The binder, an antibody Fv, covered a helix and the neighbouring loop and strand on the F subunit of the Methanospirillum vacuolar H+-transporting two-sector ATPase. Hydrophobic side chains filled the middle of this surface, with basic ones at either edge. Nothing here was made or tested, and all structures and binding effects are predictions.

Target: MKVALLASRRMVMGFLLGGVHRGYVCEDAEASRAHLDACLKDSDIGIILVTRTVASMIPDRIHDVKSSSDLIPVISVIPDVPEPGPFCTG

Starting binder: VH: EVQLVESGGGLVQPGGSLRLSCAASGFTFDDYFIHWVRQAPGKGLEWVAVIIPDTGQTAYADSVKGRFTISADTSKNTAYLQMNSLRAEDTAVYYCARSSVELGMALDYWGQGTLVTVSS VL: DIQMTQSPSSLSASVGDRVTITCRASQDIDDLLAWYQQKPGKAPKLLIYSADTLQSGVPSRFSGSGSGTDFTLTISSLQPEDFATYYCQQSYSGPLTFGQGTKVEIK

Here is the predicted structure of the unmutated complex.
């Protein structure tokens, strides 16, 4: 099963350089909805990572998918940028 | 119109250094990956390095790690390849090229190349 | 590293012939395969990306197919301007790698 990322262009570019193969640039609600719908149809994708910004553009679609009785693919909403951890002592 | 123009090639002795430039125009520089690809005379294509200009993230071919540094100046829409500790096998035409997420990281536009000759 | 092997290394064909070039990846690369044409003294030109999608401005006689490990570039009716060397390239995993090239000569 594969992981897809729906995120900003910069985050997708960084993920692709780091070896994640399924990145989708979501710069508006129309693109976000289209990419999410395409990922839902792709039987190879088991996990869809959606940034908070992308989720905020299409909250109705995110809600509809998460409230579905189907368990696959799993949608996980993640931060747009890694936040500094509580363990940063510098 | 999309353009990539390489410069800075020339003749250099083994162990020497050279800095190549890739001037880009006609597209949003920060939205694309910038690559260097080289081709030794009469040989095939070899990928060298990539940069994400805005973030400075890079990756390199094993053959050049530790010797070459790709960088970018987004204010000038220009990428660079600093080549140190040059060897005869680095002799090639060096191309810069761009790629994007939307094209599956294919290299859709290339410069015309700049020749680097490493010879005593 | 993912190795890309092209076949044949070279071929000769007549104008109007159907030409097929194959590319094999050493591991599954999904559809992240591009084809380039290079004429002597010129930079490579993108023909096909994502295995089967024709780049804008490329004549429709060029087509690509395949997924996983086996990919094919087809020229349905060879033209004199198609004399060139053709390269495949995977973009699935760094380092990005090219096939060794296929030289197409017109009889």

Numbering is sequential along each chain. Binder residues are marked VH or VL, and unmarked residues belong to the target. The hydrophobic patch comprised Val12, Met13, Leu16, Leu17 and Val25, with Arg9 and Arg10 on one side and Lys2, His21 and Arg22 on the other.

## Step 1: VH 101

With VH Val101 to Leu, predicted binding was far looser than for the running best, then the starting design. The CDR-H3 valine had nestled against Val12, Leu16 and Val25, whereas the variant found no reliable pose. Leucine is also hydrophobic, so its longer shape was the likely problem.

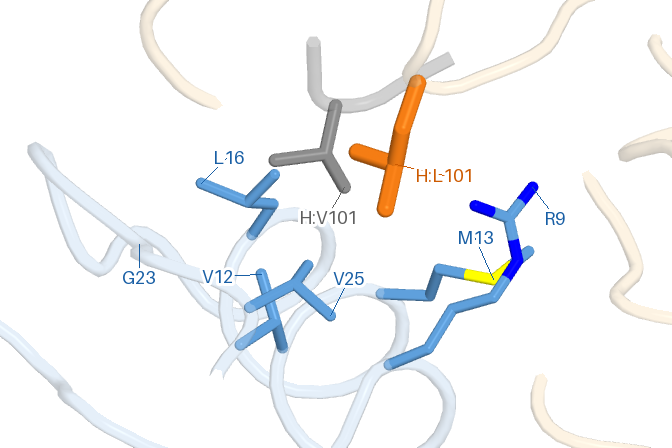
VH Val101 to Leu near target Val12, Leu16 and Val25, with the old side chain gray, the new one orange and target residues blue. In every panel, a dashed line is a polar contact in that particular model; the text follows the consensus of the predictions, so the two can differ.

## Step 2: VH 105

Introducing VH Met105 to Tyr sharply lowered predicted affinity. The CDR-H3 methionine had rested on Leu16, and with tyrosine the binder could not be placed with confidence. A rigid ring may not fit where a flexible chain did.

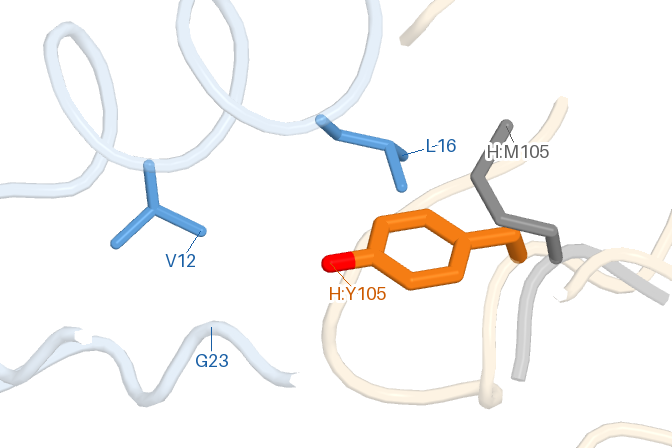
VH Met105 to Tyr beside target Val12, Leu16 and Gly23.

## Step 3: VL 92

Computed binding for VL Tyr92 to Thr seemed much weaker than for the running best. The CDR-L3 tyrosine had leaned on His21 and hydrogen-bonded to it. The variant's pose was uncertain, perhaps because threonine is too small to replace that ring.

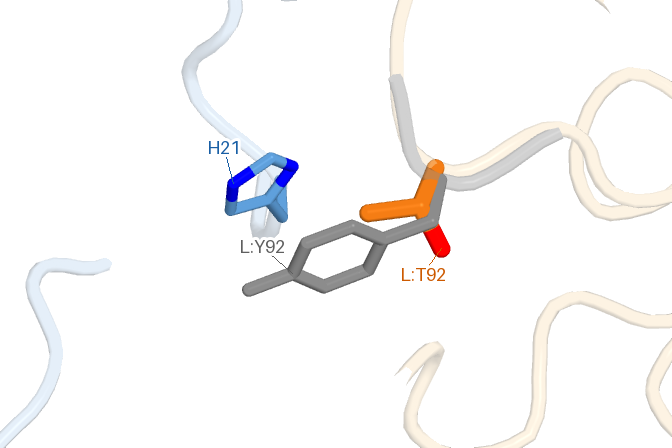
VL Tyr92 to Thr near target His21, with the designs superposed.

## Step 4: VH 31 and 57

Together, VH Asp31 to Arg and VH Gln57 to Thr were predicted to be strongly affinity-reducing. The aspartate had lain against Arg9 and formed a salt bridge with Arg10, while the glutamine only grazed Gly14 and Leu17. No dependable pose emerged. Charge repulsion is the natural suspect, but neither edit was tried alone.

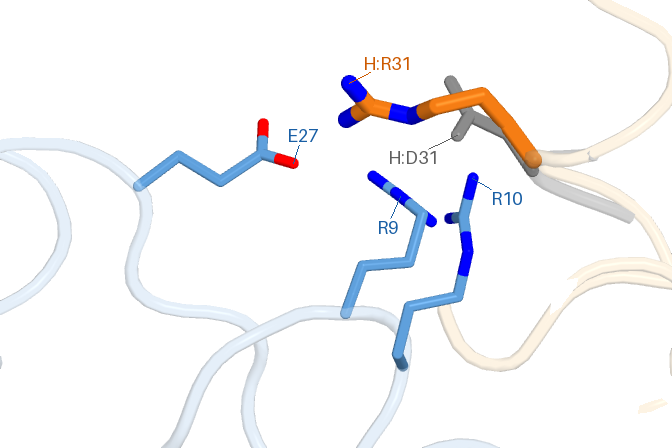
VH Asp31 to Arg near target Arg9, Arg10 and Glu27, with the designs superposed.

## Step 5: VH 104

VH Gly104 to Arg was predicted to bind more tightly and became the running best. The glycine had made no lasting contact, and the arginine sat near Arg22, a like charge, which hardly explains a gain. VH Phe33 now reached Leu16, so replacing a flexible glycine may have helped settle CDR-H3 and its neighbours.

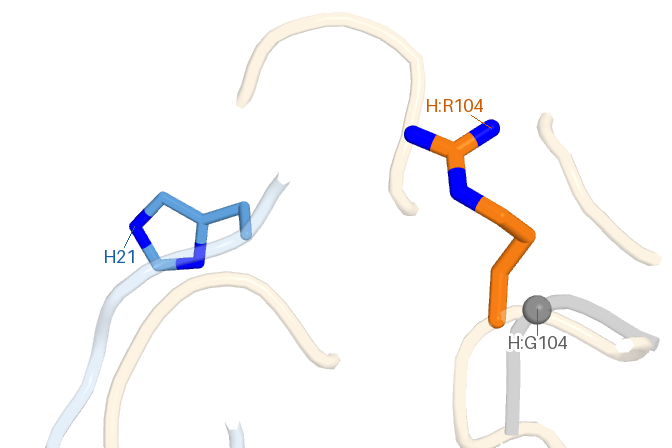
VH Gly104 to Arg beside target His21.

## Step 6: VH 107

Introducing VH Leu107 to Ala raised predicted affinity, and the edit was carried forward. Neither side chain held a target contact. VH Val101 added Met13 to its partners while VH Phe33 left Leu16, suggesting an indirect effect through the base of CDR-H3.

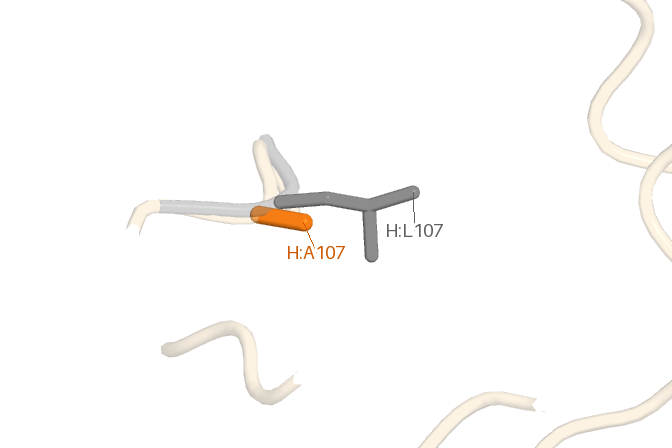
VH Leu107 to Ala with the designs superposed and no target residue close enough to draw.

## Step 7: VH 32 and 55

With VH Tyr32 to Ser and VH Thr55 to Ser, modelled binding appeared weaker than for the running best. Position 32 only brushed Met13 either way, but serine at 55 gave up most of the threonine's packing against Arg10. VH Phe33 regained Leu16. The missing methyl may have mattered, though the tyrosine could also have been supporting CDR-H1.

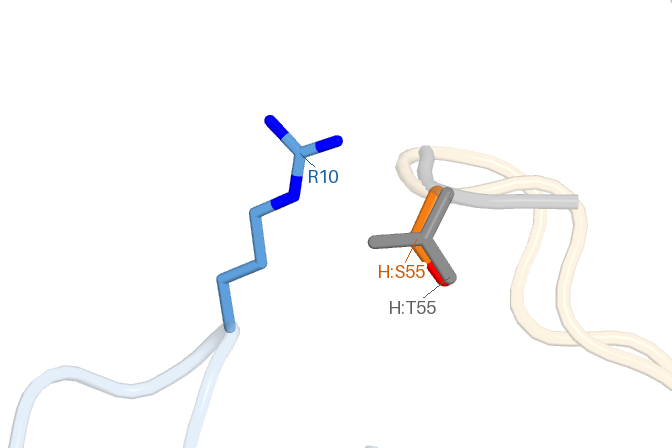
VH Thr55 to Ser beside target Arg10.

## Step 8: VL 30

VL Asp30 to Gly came out as strongly affinity-reducing in the prediction. The CDR-L1 salt bridge to Arg22 disappeared, the pose moved, and VL Tyr92 lost its backbone hydrogen bond to His21. The acid probably anchored the light chain at this basic edge.

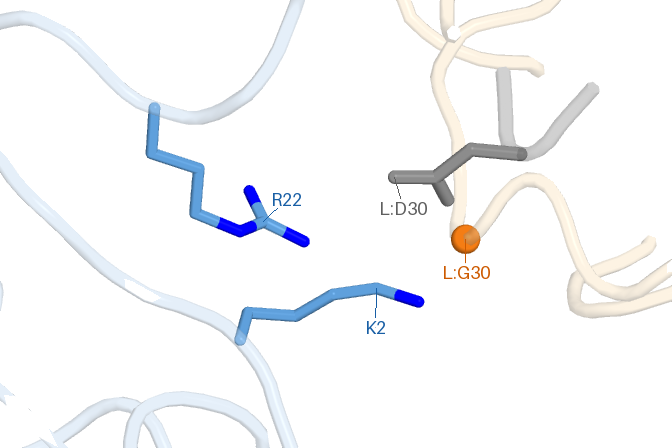
VL Asp30 to Gly near target Lys2 and Arg22.

## Step 9: VH 54

VH Asp54 to Gln left predicted binding on par with the running best, and was not kept. The CDR-H2 salt bridge to Arg10 gave way to a hydrogen bond and packing against the same arginine. A neutral polar partner apparently sufficed here.

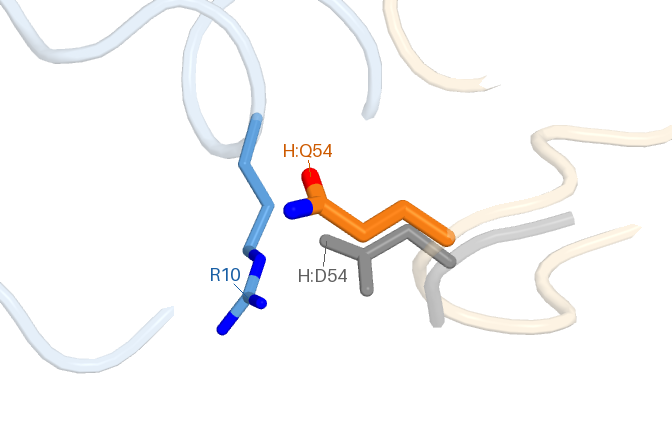
VH Asp54 to Gln beside target Arg10.

## Step 10: VH 33

Introducing VH Phe33 to Tyr kept predicted affinity about the same, so phenylalanine stayed. Both rings lay on Met13, and the new hydroxyl hydrogen-bonded to its backbone. That bond may only have repaid the cost of taking the hydroxyl out of water.

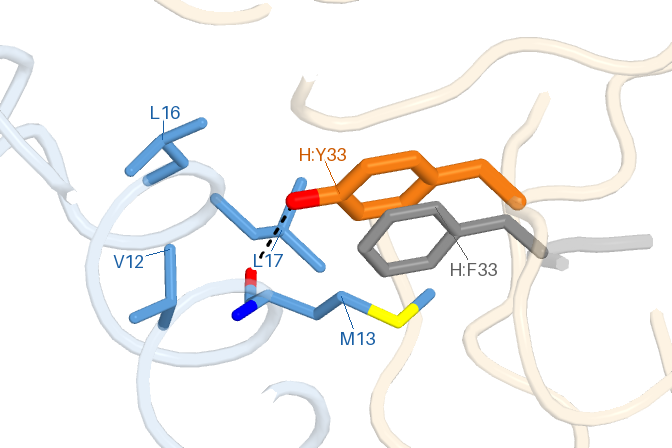
VH Phe33 to Tyr among target Val12, Met13, Leu16 and Leu17.

## Step 11: VH 30 and VL 94

For VH Asp30 to Val with VL Gly94 to Thr, computed binding seemed stronger, and both edits joined the running best. The valine, like the aspartate, only skimmed Met13. The threonine lightly touched Leu17, where glycine had no steady contact, and VH Phe33 returned to Leu16. These small changes do not reveal which edit helped.

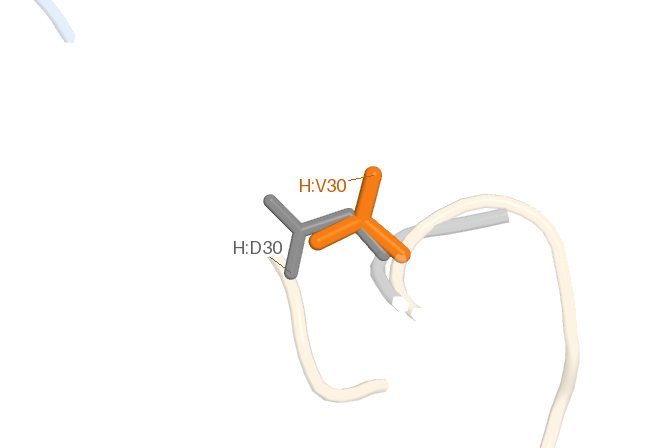
VH Asp30 to Val, with no target residue close enough to draw.

## Step 12: VH 52

VH Ile52 to Leu was predicted to be affinity-reducing. The CDR-H2 isoleucine had spanned Met13 and Leu17, but leucine held only Met13. Moving the branch point presumably spoiled the fit, and a regained salt bridge from VL Asp30 to Lys2 did not compensate.

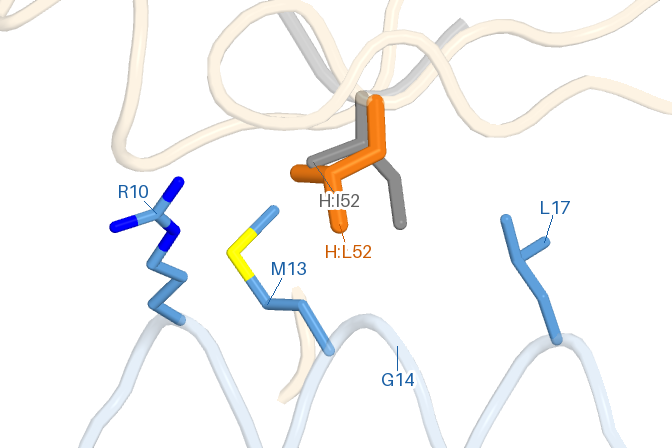
VH Ile52 to Leu near target Arg10, Met13, Gly14 and Leu17.

## Step 13: VH 100

VH Ser100 to Thr was expected to bind about as tightly as the running best, which stood. The serine had no lasting contact, and the threonine merely grazed Arg9. VL Asp30 again paired with Lys2, without evident benefit.

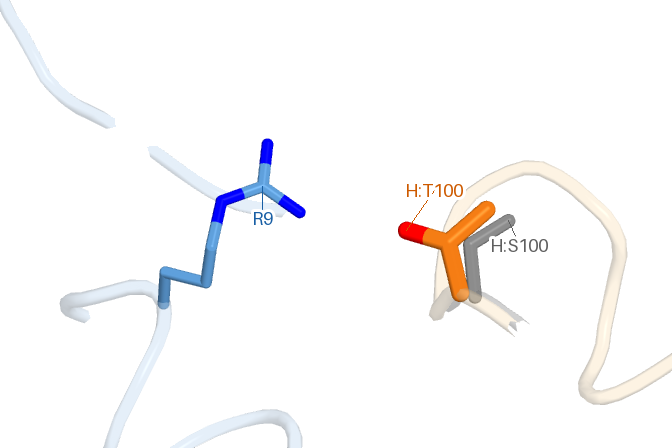
VH Ser100 to Thr near target Arg9.

## Step 14: VL 32

Introducing VL Leu32 to Ala left predicted affinity much as it was, and leucine was retained. Its packing against His21 vanished, as did the contact of VH Phe33 with Leu16. Both seem dispensable, perhaps because other residues covered the same ground.

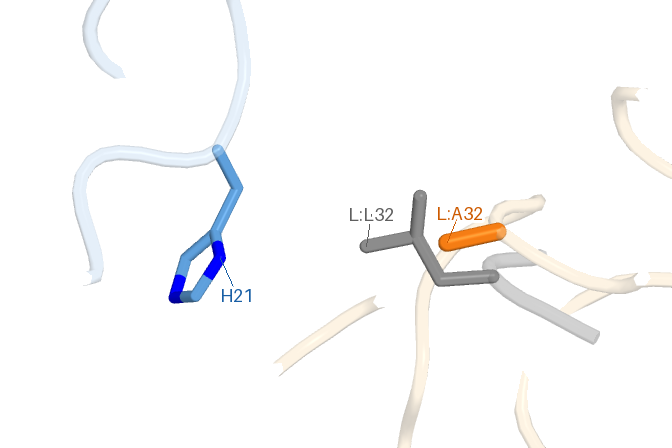
VL Leu32 to Ala near target His21.

## Step 15: VH 30

Modelled binding for VH Val30 to Ser looked level with the running best, so valine remained. Each only brushed Met13, and the bridge from VL Asp30 to Lys2 reappeared. The earlier paired gain therefore probably did not require a hydrophobic side chain here.

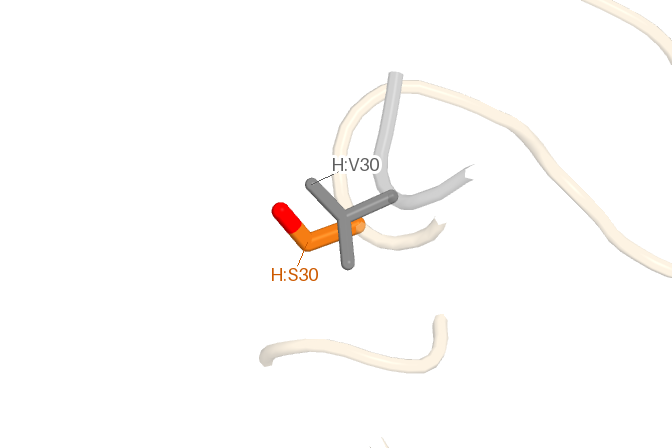
VH Val30 to Ser, with no target residue close enough to draw.

## Step 16: VH 101 and VL 91

VH Val101 to Lys with VL Ser91 to Ile was computed to be severely affinity-reducing. The lysine kept Met13 and Leu16 and hydrogen-bonded to the Gly23 backbone, but lost Val12 and Val25. VL position 91 still only grazed His21.

The binder also shifted. VH Asp31 and VH Glu102 left Arg9, VH Asp54 swapped Arg10 for Arg9, and VH Thr55 and VH Gln57 formed hydrogen bonds with Arg10. A long, charged side chain plausibly misfitted the hydrophobic site, though the isoleucine may share the blame.

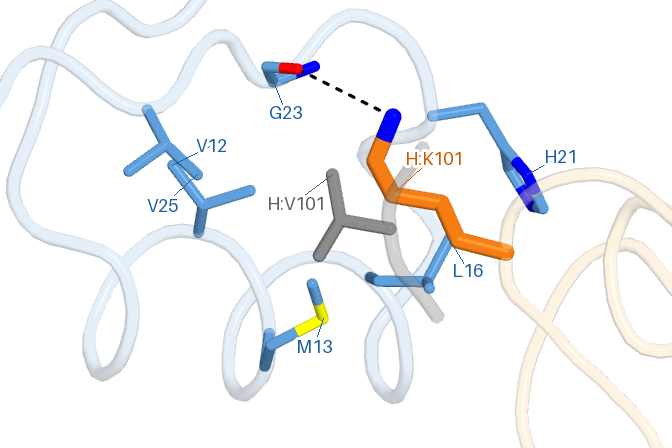
VH Val101 to Lys among target Val12, Met13, Leu16, His21, Gly23 and Val25.

## Step 17: VL 91

VL Ser91 to Asn gave predicted binding comparable to the running best and was not adopted. Both small polar residues made only glancing contact with His21. This says little about how the hydrophobic isoleucine would have fared alone.

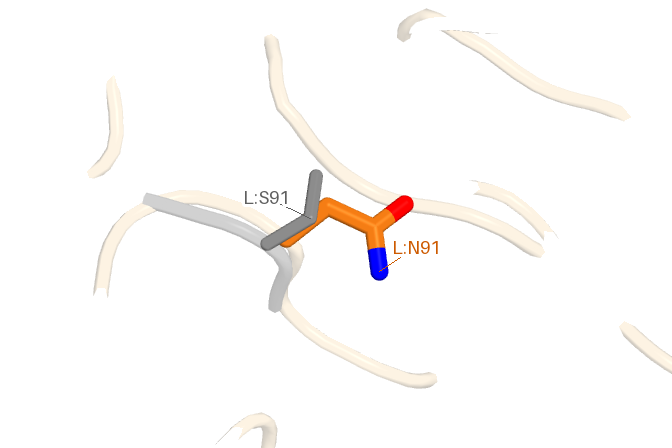
VL Ser91 to Asn, with no target residue close enough to draw.

## Step 18: VH 50

Introducing VH Val50 to Ile made no real difference to predicted affinity, and valine stayed. The isoleucine turned a light touch on Leu17 into proper packing, while VH Phe33 lost Leu16. The two changes may have cancelled.

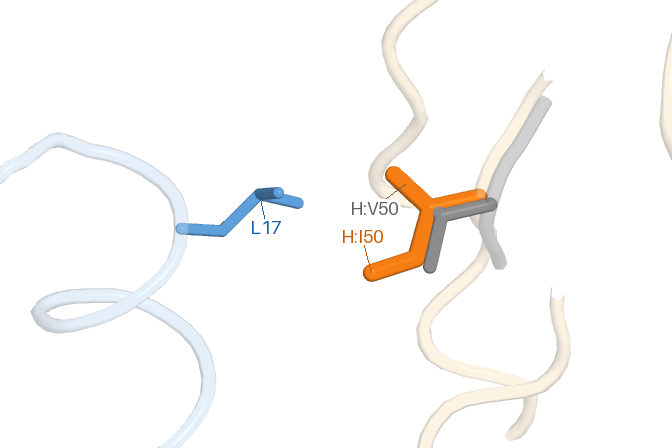
VH Val50 to Ile beside target Leu17.

## What the target wants

The overall best came from step 11, carrying VH Asp30 to Val, VH Gly104 to Arg, VH Leu107 to Ala and VL Gly94 to Thr. It was predicted to bind far better than the start, with a confidently modelled interface.

Final binder: VH: EVQLVESGGGLVQPGGSLRLSCAASGFTFVDYFIHWVRQAPGKGLEWVAVIIPDTGQTAYADSVKGRFTISADTSKNTAYLQMNSLRAEDTAVYYCARSSVELRMAADYWGQGTLVTVSS VL: DIQMTQSPSSLSASVGDRVTITCRASQDIDDLLAWYQQKPGKAPKLLIYSADTLQSGVPSRFSGSGSGTDFTLTISSLQPEDFATYYCQQSYSTPLTFGQGTKVEIK

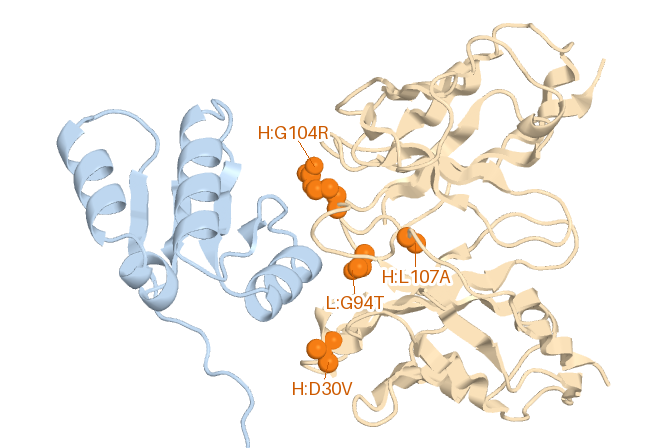
The final complex, with the target pale blue, the binder pale orange and side chains that differ from the start as orange spheres.

At the hydrophobic centre, the predictions favor closely fitted side chains: a compact valine at VH 101 against Val12, Met13, Leu16 and Val25, a flexible methionine at VH 105 on Leu16, isoleucine at VH 52 across Met13 and Leu17, and an aromatic ring at VH 33.

At the basic edges, they favor an acid at VL 30 for Arg22 and tyrosine at VL 92 for His21. Arg10 accepted aspartate or glutamine at VH 54. The best design also kept VH Asp31 and VH Glu102 against Arg9 and VH Thr55 against Arg10, although none was tested alone.

The predicted gains came from positions with little direct contact, including arginine at VH 104 and alanine at VH 107, possibly by shaping the loops. The predictions argue against enlarging or rebranching the central side chains, stripping the light chain's anchors and, less certainly, putting positive charge at VH 31 or VH 101.